User: The target is cation tolerance protein CutA, from Bacteria candidate phyla.

Target sequence: MQKQPIWVLVNCNSDEEGEKIGRTVLKKHLGGCFDIFPRKLTEYFWPPKSGKIEKAGGCLLIIETLLDKYKEVTKEAKHFHSDQLPFIGYIQIHGVSNQYLKWLQGELK

Starting nanobody, numbered sequentially: QVQLVESGGGLVQPGGSLRLSCAASGSLSDFKNVGWYRQAPGKQRELVAHITIYGRTGYADSVKGRFTISRDNAKNTVYLQMNSLKPEDTAVYYCNEVVLGPGGHPDYSYGDDLSWGQGTQVTVSS

The predicted pose of the binder on its target:
């Protein structure tokens, strides 16, 4: 039975935050890998419906996992995130090698 | 219940320095983010600095470069080092938790739901 690989994406306010979330996810075997990428520039609408644009920074945390772990990953990310309403989402990875998928399934609980 | 108690205010001449302390009665880690607010006579309370549990800081434009917030979890204390003080810094200073919205920016919609301590008076005058 084929499991659906995904990348979970979390916008973090600092490298330390991304590292804590990523390491927690790995420690609990909810993901097989995490990477942190610096966010060079982020602009977004804030406060709500104000028309104002704010700037932000930090990192993008990417966690490689399976779709059936997404809810648990989100719970951990939200718990350790400094924002009340952080961006957490996922993209589906339509294909990986069978060897990669077997490895990933074997690391998850 | 954990309370935050401010201290360290006083009278200082322009250009002087003060360090404020915000001591938690229990574990400071019960708060994700902590900040310093101030309220001058006749003005609304404003957030001047905040720090997350991971040490990331943010400052109001009016205090950038002059104020430094820091966090010592072992001592359950948040500090505000205020340098190059100006008469317009005169206010009662309060510490409290800070709710961050998306992108790590303060969400001021929670201000009315916070409980405030007595604060500590800072007066900058000749």
């Amino acid at each position: 039975m084929q499991k659906q690989p995904i990348w979970v994406l979390v916008n973090c306010n600092s490298d330390e935050e991304g590292e804590k979330i990523g390491r927690t996810v790995l420690k609990k075997h909810l993901g097989g890998c995490f990477d942190i990428f610096p966010r060079k520039l982020t602009e977004y609408f804030w406060p709500p419906k104000s028309g104002k644009i704010e700037k932000a920074g930090g990192c993008l945390l990417i966690i490689e996992t399976l779709l059936d772990k997404y809810k648990e990953v989100t719970k951990e990310a939200k718990h350790f995130h400094s924002d009340q309403l952080p961006f957490i989402g996922y993209i589906q990875i339509h294909g990986v090698s069978n060897q990669y998928l077997k490895w990933l399934q074997g690391e998850l609980k | 219940q954990v309370q935050l108690v401010e201290s360290g205010g006083g009278l200082v001449q322009p250009g002087g320095s003060l360090r404020l302390s915000c001591a938690a009665s229990g574990s400071l880690s019960d708060f994700k983010n902590v900040g310093w607010y101030r309220q001058a006579p006749g003005k609304q309370r404003e957030l001047v600095a905040h720090i997350t549990i991971y040490g990331r800081t943010g400052y109001a434009d009016s205090v950038k470069g002059r104020f430094t917030i820091s966090r010592d979890n072992a001592k359950n204390t948040v500090y505000l080092q205020m340098n190059s003080l100006k008469p317009e810094d005169t206010a009662v200073y309060y510490c409290n938790e800070v709710v961050l919205g998306p992108g790590g920016h303060p969400d001021y919609s929670y201000g009315d739901d916070l409980s405030w301590g007595q604060g500590t008076q800072v007066t900058v005058s000749s």

All structures and binding changes here are computed, not measured.

The first candidate is G103->R, in the binder's CDR3. Is its predicted binding better, worse or tied?

Expert: Better. Glycine offers only a backbone hydrogen bond to target D83, while arginine lies against target N11 and Y44. That added surface seems to outweigh the like charge of nearby target R39 and the loss of binder P102's backbone bond to Y44. R103 enters the parent sequence, the best design so far.

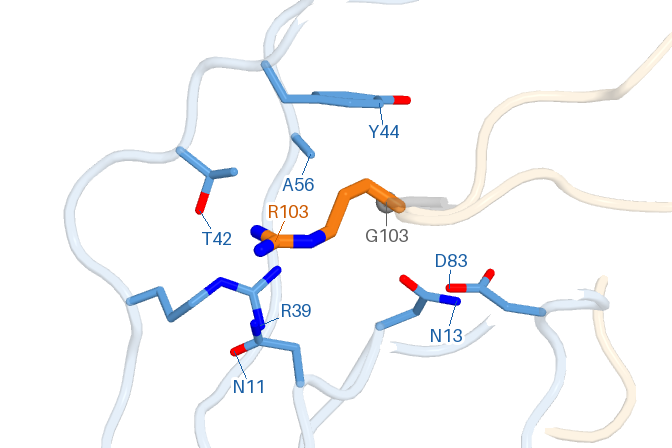
G103->R near target N11, R39 and Y44, with the old side chain gray, the new one orange and target residues blue. Dashes in these pictures mark polar contacts in a single prediction; the text counts only contacts that most of the models share.

User: Do H105->K and D107->W tighten or loosen the modelled complex?

Expert: They tighten it, and both carry forward. Lysine gives up histidine's hydrogen bond to target Y44 but stays against Y44 and W46. Aspartate meets only target W46, whereas tryptophan also covers Q84 and L85, plausibly suiting this largely nonpolar patch. Binder P102 regains its bond to Y44. Neither swap can be credited separately.

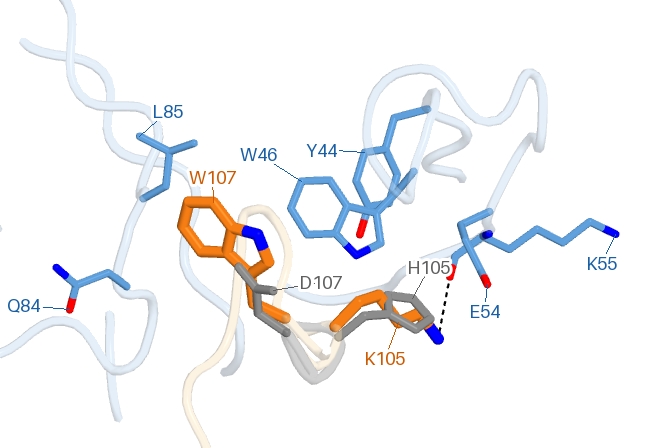
H105->K and D107->W with target Y44, W46 and L85.

User: Is predicted binding lower or higher after R56->K, P102->N and Y108->P?

Expert: Higher, and all three join the parent sequence. In CDR2, lysine trades arginine's hold on target N13 for contact with S14. Asparagine keeps proline's contacts with target Y44 and W46 and bonds to L85's backbone. P108 meets target P47 and P48, where tyrosine had no lasting partner. Binder G101 also gains backbone bonds to target Q84 and L85, so CDR3 may be better seated.

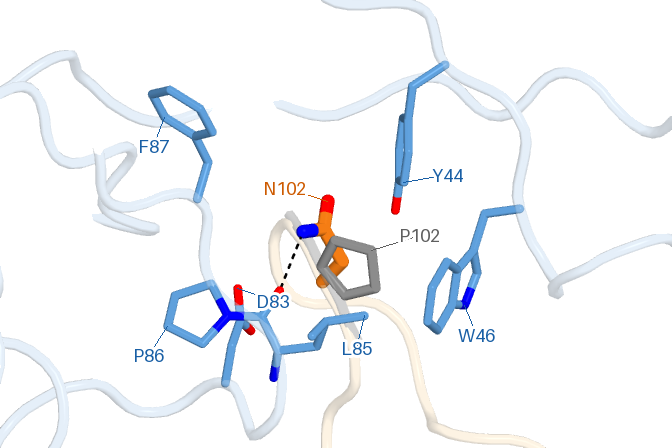
P102->N with target Y44, W46 and L85.

User: Does I53->M improve or worsen predicted binding?

Expert: Neither; it looks neutral. Isoleucine makes no lasting contact, and methionine only grazes target F80, apparently too lightly to matter. The parent sequence stays.

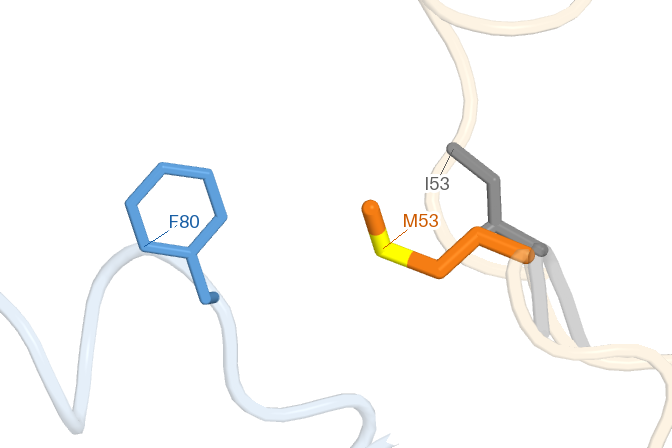
I53->M beside target F80.

User: How would you tag K56->R with R103->F: better, worse or tie?

Expert: Worse in the prediction, so both are dropped. R56 recovers its bond to target N13's backbone. Phenylalanine removes the like charge near target R39 and adds contact with N11 and T42, but binder N102 loses its bond to target L85. That loss may matter; the broader contact does not pay off.

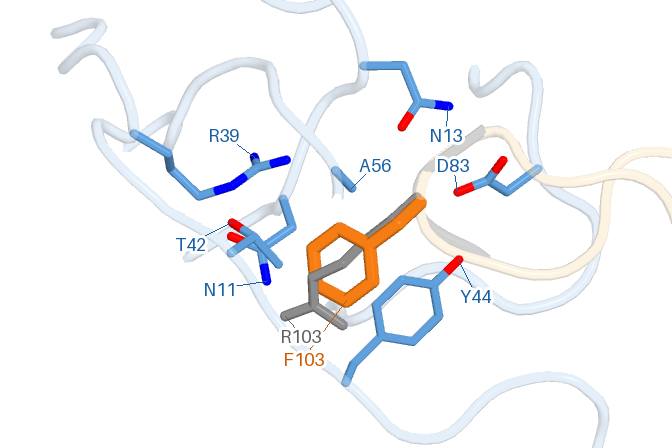
R103->F among target N11, R39, T42 and Y44.

User: In the model, do N33->T, Y54->W and L100->F tighten or loosen the complex?

Expert: They loosen it greatly and are discarded. In CDR1, threonine loses asparagine's hydrogen bond to target S82's backbone. Tyrosine lies along target E16, E17 and K20 and bonds to F80's backbone, but tryptophan here only rests against F80. F100 keeps leucine's contacts with target S82 and Q84, which suggests the damage lies more in CDR1 and CDR2.

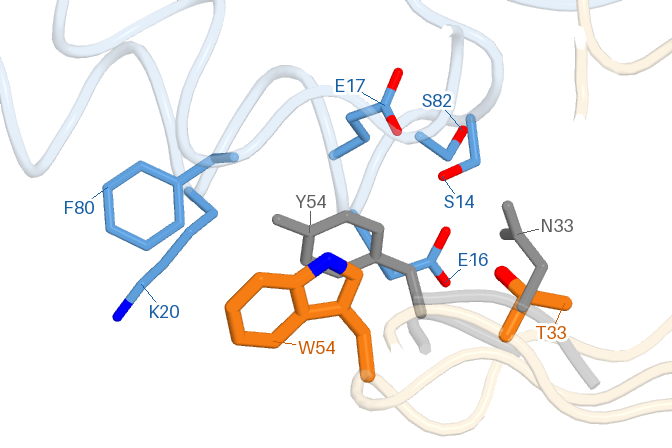
Y54->W and N33->T with target E17, K20, F80 and S82.

User: Is computed binding lower or higher with N33->R, Y54->E and Y110->S?

Expert: Much lower, so none is kept. The new residues at 33 and 54 lose their hold on the target, and binder K32 loses its bonds to the backbone of target K78, H79 and H81. Glutamate may be repelled by target E16 and E17. Position 110 has no stable contact either way.

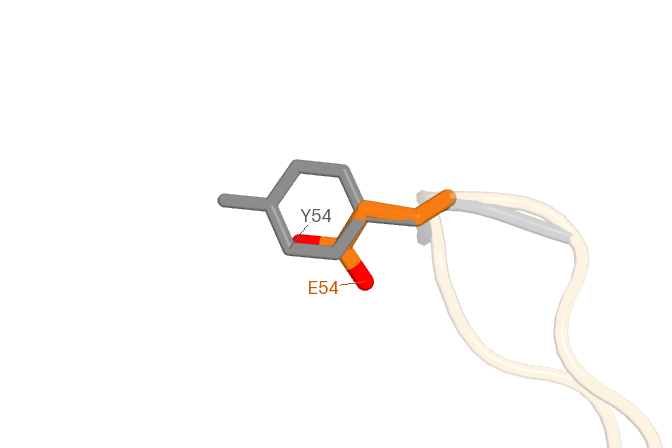
Y54->E, with the old binder laid onto the new pose and no target residue near enough to draw.

User: Do L100->I, G101->Q and R103->T improve or worsen modelled binding?

Expert: They worsen it severely and are rejected. The predicted placement is unreliable, so no new contacts can be read. In the parent sequence, L100 and G101 pair their backbones with target Q84 and L85, and a side chain at 101 might disrupt that, but this is a guess.

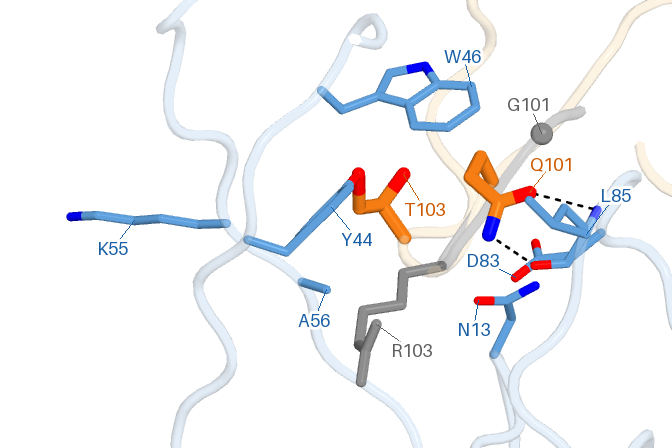
G101->Q and R103->T with target Y44, D83 and L85.

User: Is T52->D with D112->E predicted to be better, worse or tied?

Expert: Tied, leaving the parent sequence unchanged. Aspartate keeps threonine's contact with target S82, though it brings a like charge near target E17. Neither acid at 112 engages the target consistently.

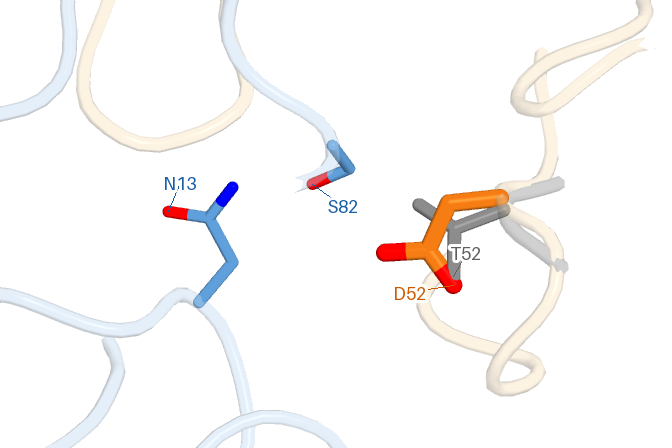
T52->D near target N13 and S82.

User: Do Y54->F and K56->E make the modelled complex tighter or looser?

Expert: Looser, and neither stays. Phenylalanine still lies along target E16, E17 and K20 but, lacking the hydroxyl, loses the bond to F80's backbone. Glutamate only brushes target N13 and S14, where lysine rests against S14, and may be unwelcome near an acidic helix. Either swap could be responsible.

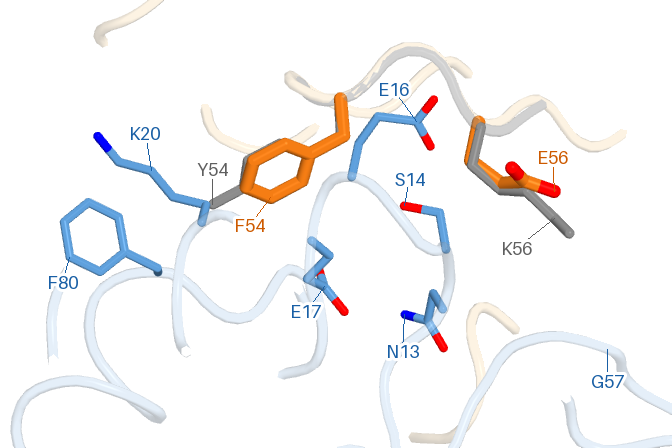
Y54->F and K56->E with target S14, E16, E17 and F80.

User: Is predicted binding lower or higher after Y54->W alone?

Expert: Lower, so tyrosine stays. Tryptophan bonds to target F80's backbone and touches E17, K20 and F80, but leaves E16. The larger ring probably fits less well against these helices.

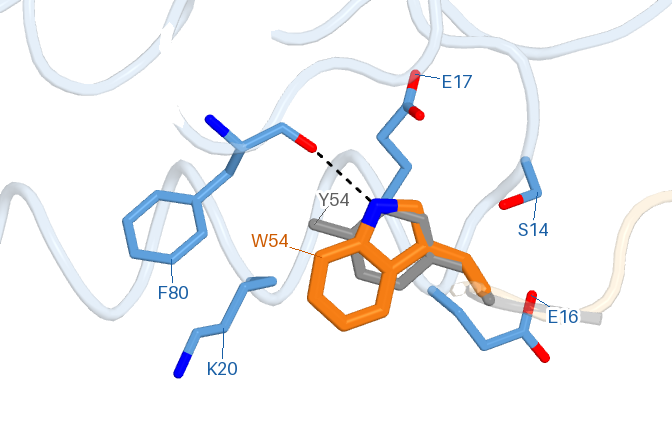
Y54->W with target E16, E17, K20 and F80.

User: Does pairing Y54->W with W107->G improve or worsen predicted binding?

Expert: It worsens it, and the pair is set aside. W54 again leaves target E16. Glycine gives up the ring covering target W46 and L85 and scarcely reaches W46. Since Y54->W is already unfavorable alone, glycine's share is unclear.

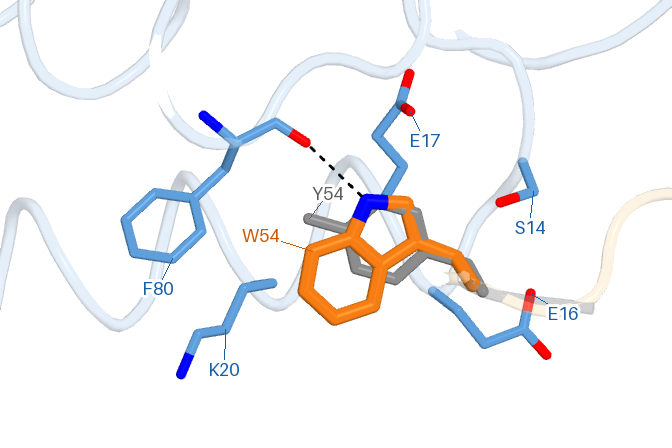
Y54->W beside target E17, K20 and F80.

User: Which predicted tag fits N33->G, R103->Y and P106->A: better, worse or tie?

Expert: Worse, so the parent sequence stands. Tyrosine adds a hydrogen bond to target N11 and contact with R39 and T42. However, glycine loses the bond to target S82, and alanine loses proline's backbone bond to target W46. Those losses may outweigh the gains, and proline's rigidity may help shape the loop.

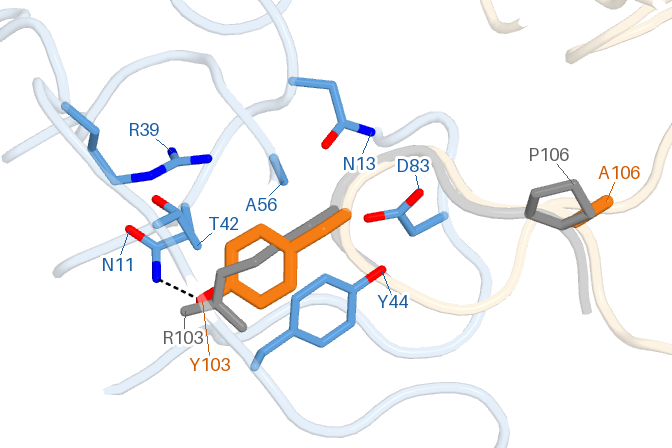
R103->Y and P106->A with target N11, R39, T42 and Y44.

User: In the model, do N33->Q and K105->Y tighten or loosen the complex?

Expert: They loosen it sharply, and both are dropped. In the parent sequence, K105 forms a salt bridge with target E54; tyrosine touches Y44, W46, E54 and K55 but cannot pair charges. Glutamine keeps the bond to target S82, though binder K32 loses its bond to target K78. Either loss could contribute.

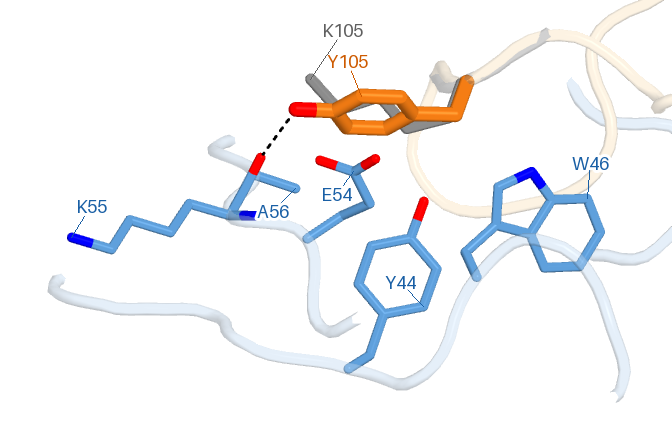
K105->Y with target Y44, W46, E54 and K55.

User: Is computed binding lower or higher with T52->D alone?

Expert: Essentially the same, so T52 remains. Both short side chains touch target S82, and the charge near target E17 again appears tolerated.

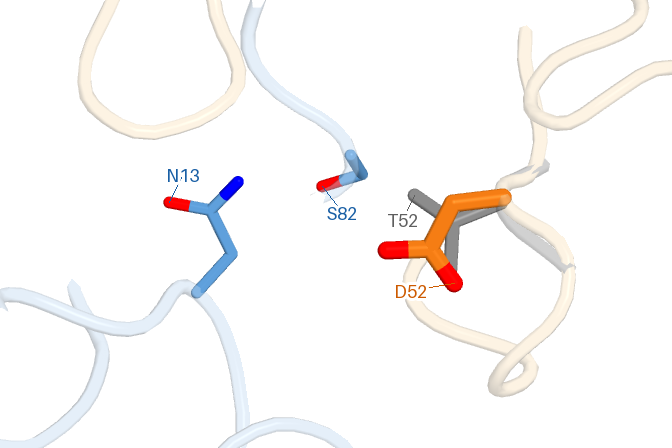
T52->D beside target N13 and S82.

User: Do Y54->V and L100->I improve or worsen predicted binding?

Expert: They worsen it and are not kept. Valine touches target E16, E17, K20 and F80 but lacks tyrosine's hydrogen bond, while isoleucine preserves leucine's contacts. Binder K56 gains a salt bridge with target E16, yet binder K32 and K105 lose bonds to target H79 and K55, respectively, suggesting a shifted fit.

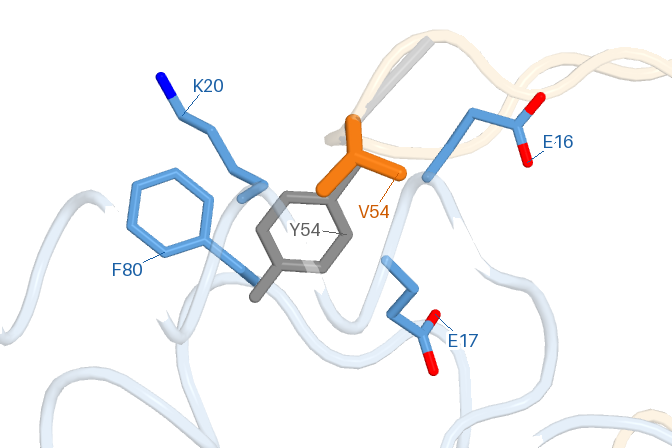
Y54->V with target E16, E17, K20 and F80, the old binder laid onto the new pose.

User: Are L100->E, R103->E and W107->L together predicted to be better, worse or tied?

Expert: Far worse, and all are rejected. The binder's placement is too uncertain for contacts to explain why. The swaps replace side chains resting against target S82, Y44 and W46, and the new acids might clash electrostatically with target D83.

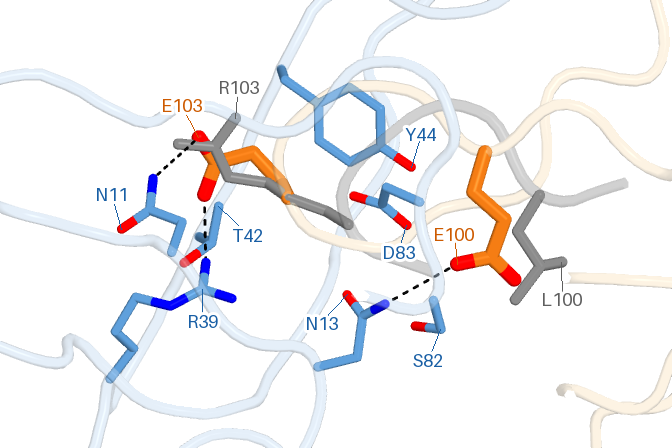
R103->E and L100->E with target R39, Y44, S82 and D83.

User: Which design is best overall, and what does this target want?

Expert: The best carries R56->K, P102->N, G103->R, H105->K, D107->W and Y108->P. It is predicted to bind far better than the start, with a confidently modelled interface.

Final sequence: QVQLVESGGGLVQPGGSLRLSCAASGSLSDFKNVGWYRQAPGKQRELVAHITIYGKTGYADSVKGRFTISRDNAKNTVYLQMNSLKPEDTAVYYCNEVVLGNRGKPWPSYGDDLSWGQGTQVTVSS

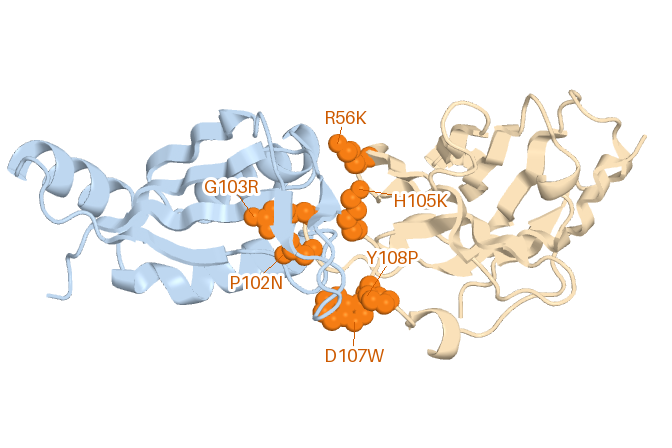
The final complex, with the target pale blue, the binder pale orange and changed side chains as orange spheres.

The predictions favor a CDR3 whose backbone, at L100 and G101, pairs with target Q84 and L85, with polar N102 also bonding to L85. They favor long, basic side chains at 103, against target Y44, and at 105, beside target E54. A large aromatic at 107 covers target W46 and L85, and prolines at 106 and 108 meet the target's W46 to P48 loop. In the other binder loops, they favor K32 and N33 bonding to the target's backbone, and tyrosine at 54 supplying both a ring and a hydroxyl. Positions 52 and 53 tolerate the swaps tried.

The predictions argue against tryptophan at 54 and, less firmly because the swaps come in groups, against other replacements at 33 or 54, aromatics at 103 or 105, and acids at 56, 100 or 103. Extra contact is not favored when it comes with lost hydrogen bonds to the target's backbone.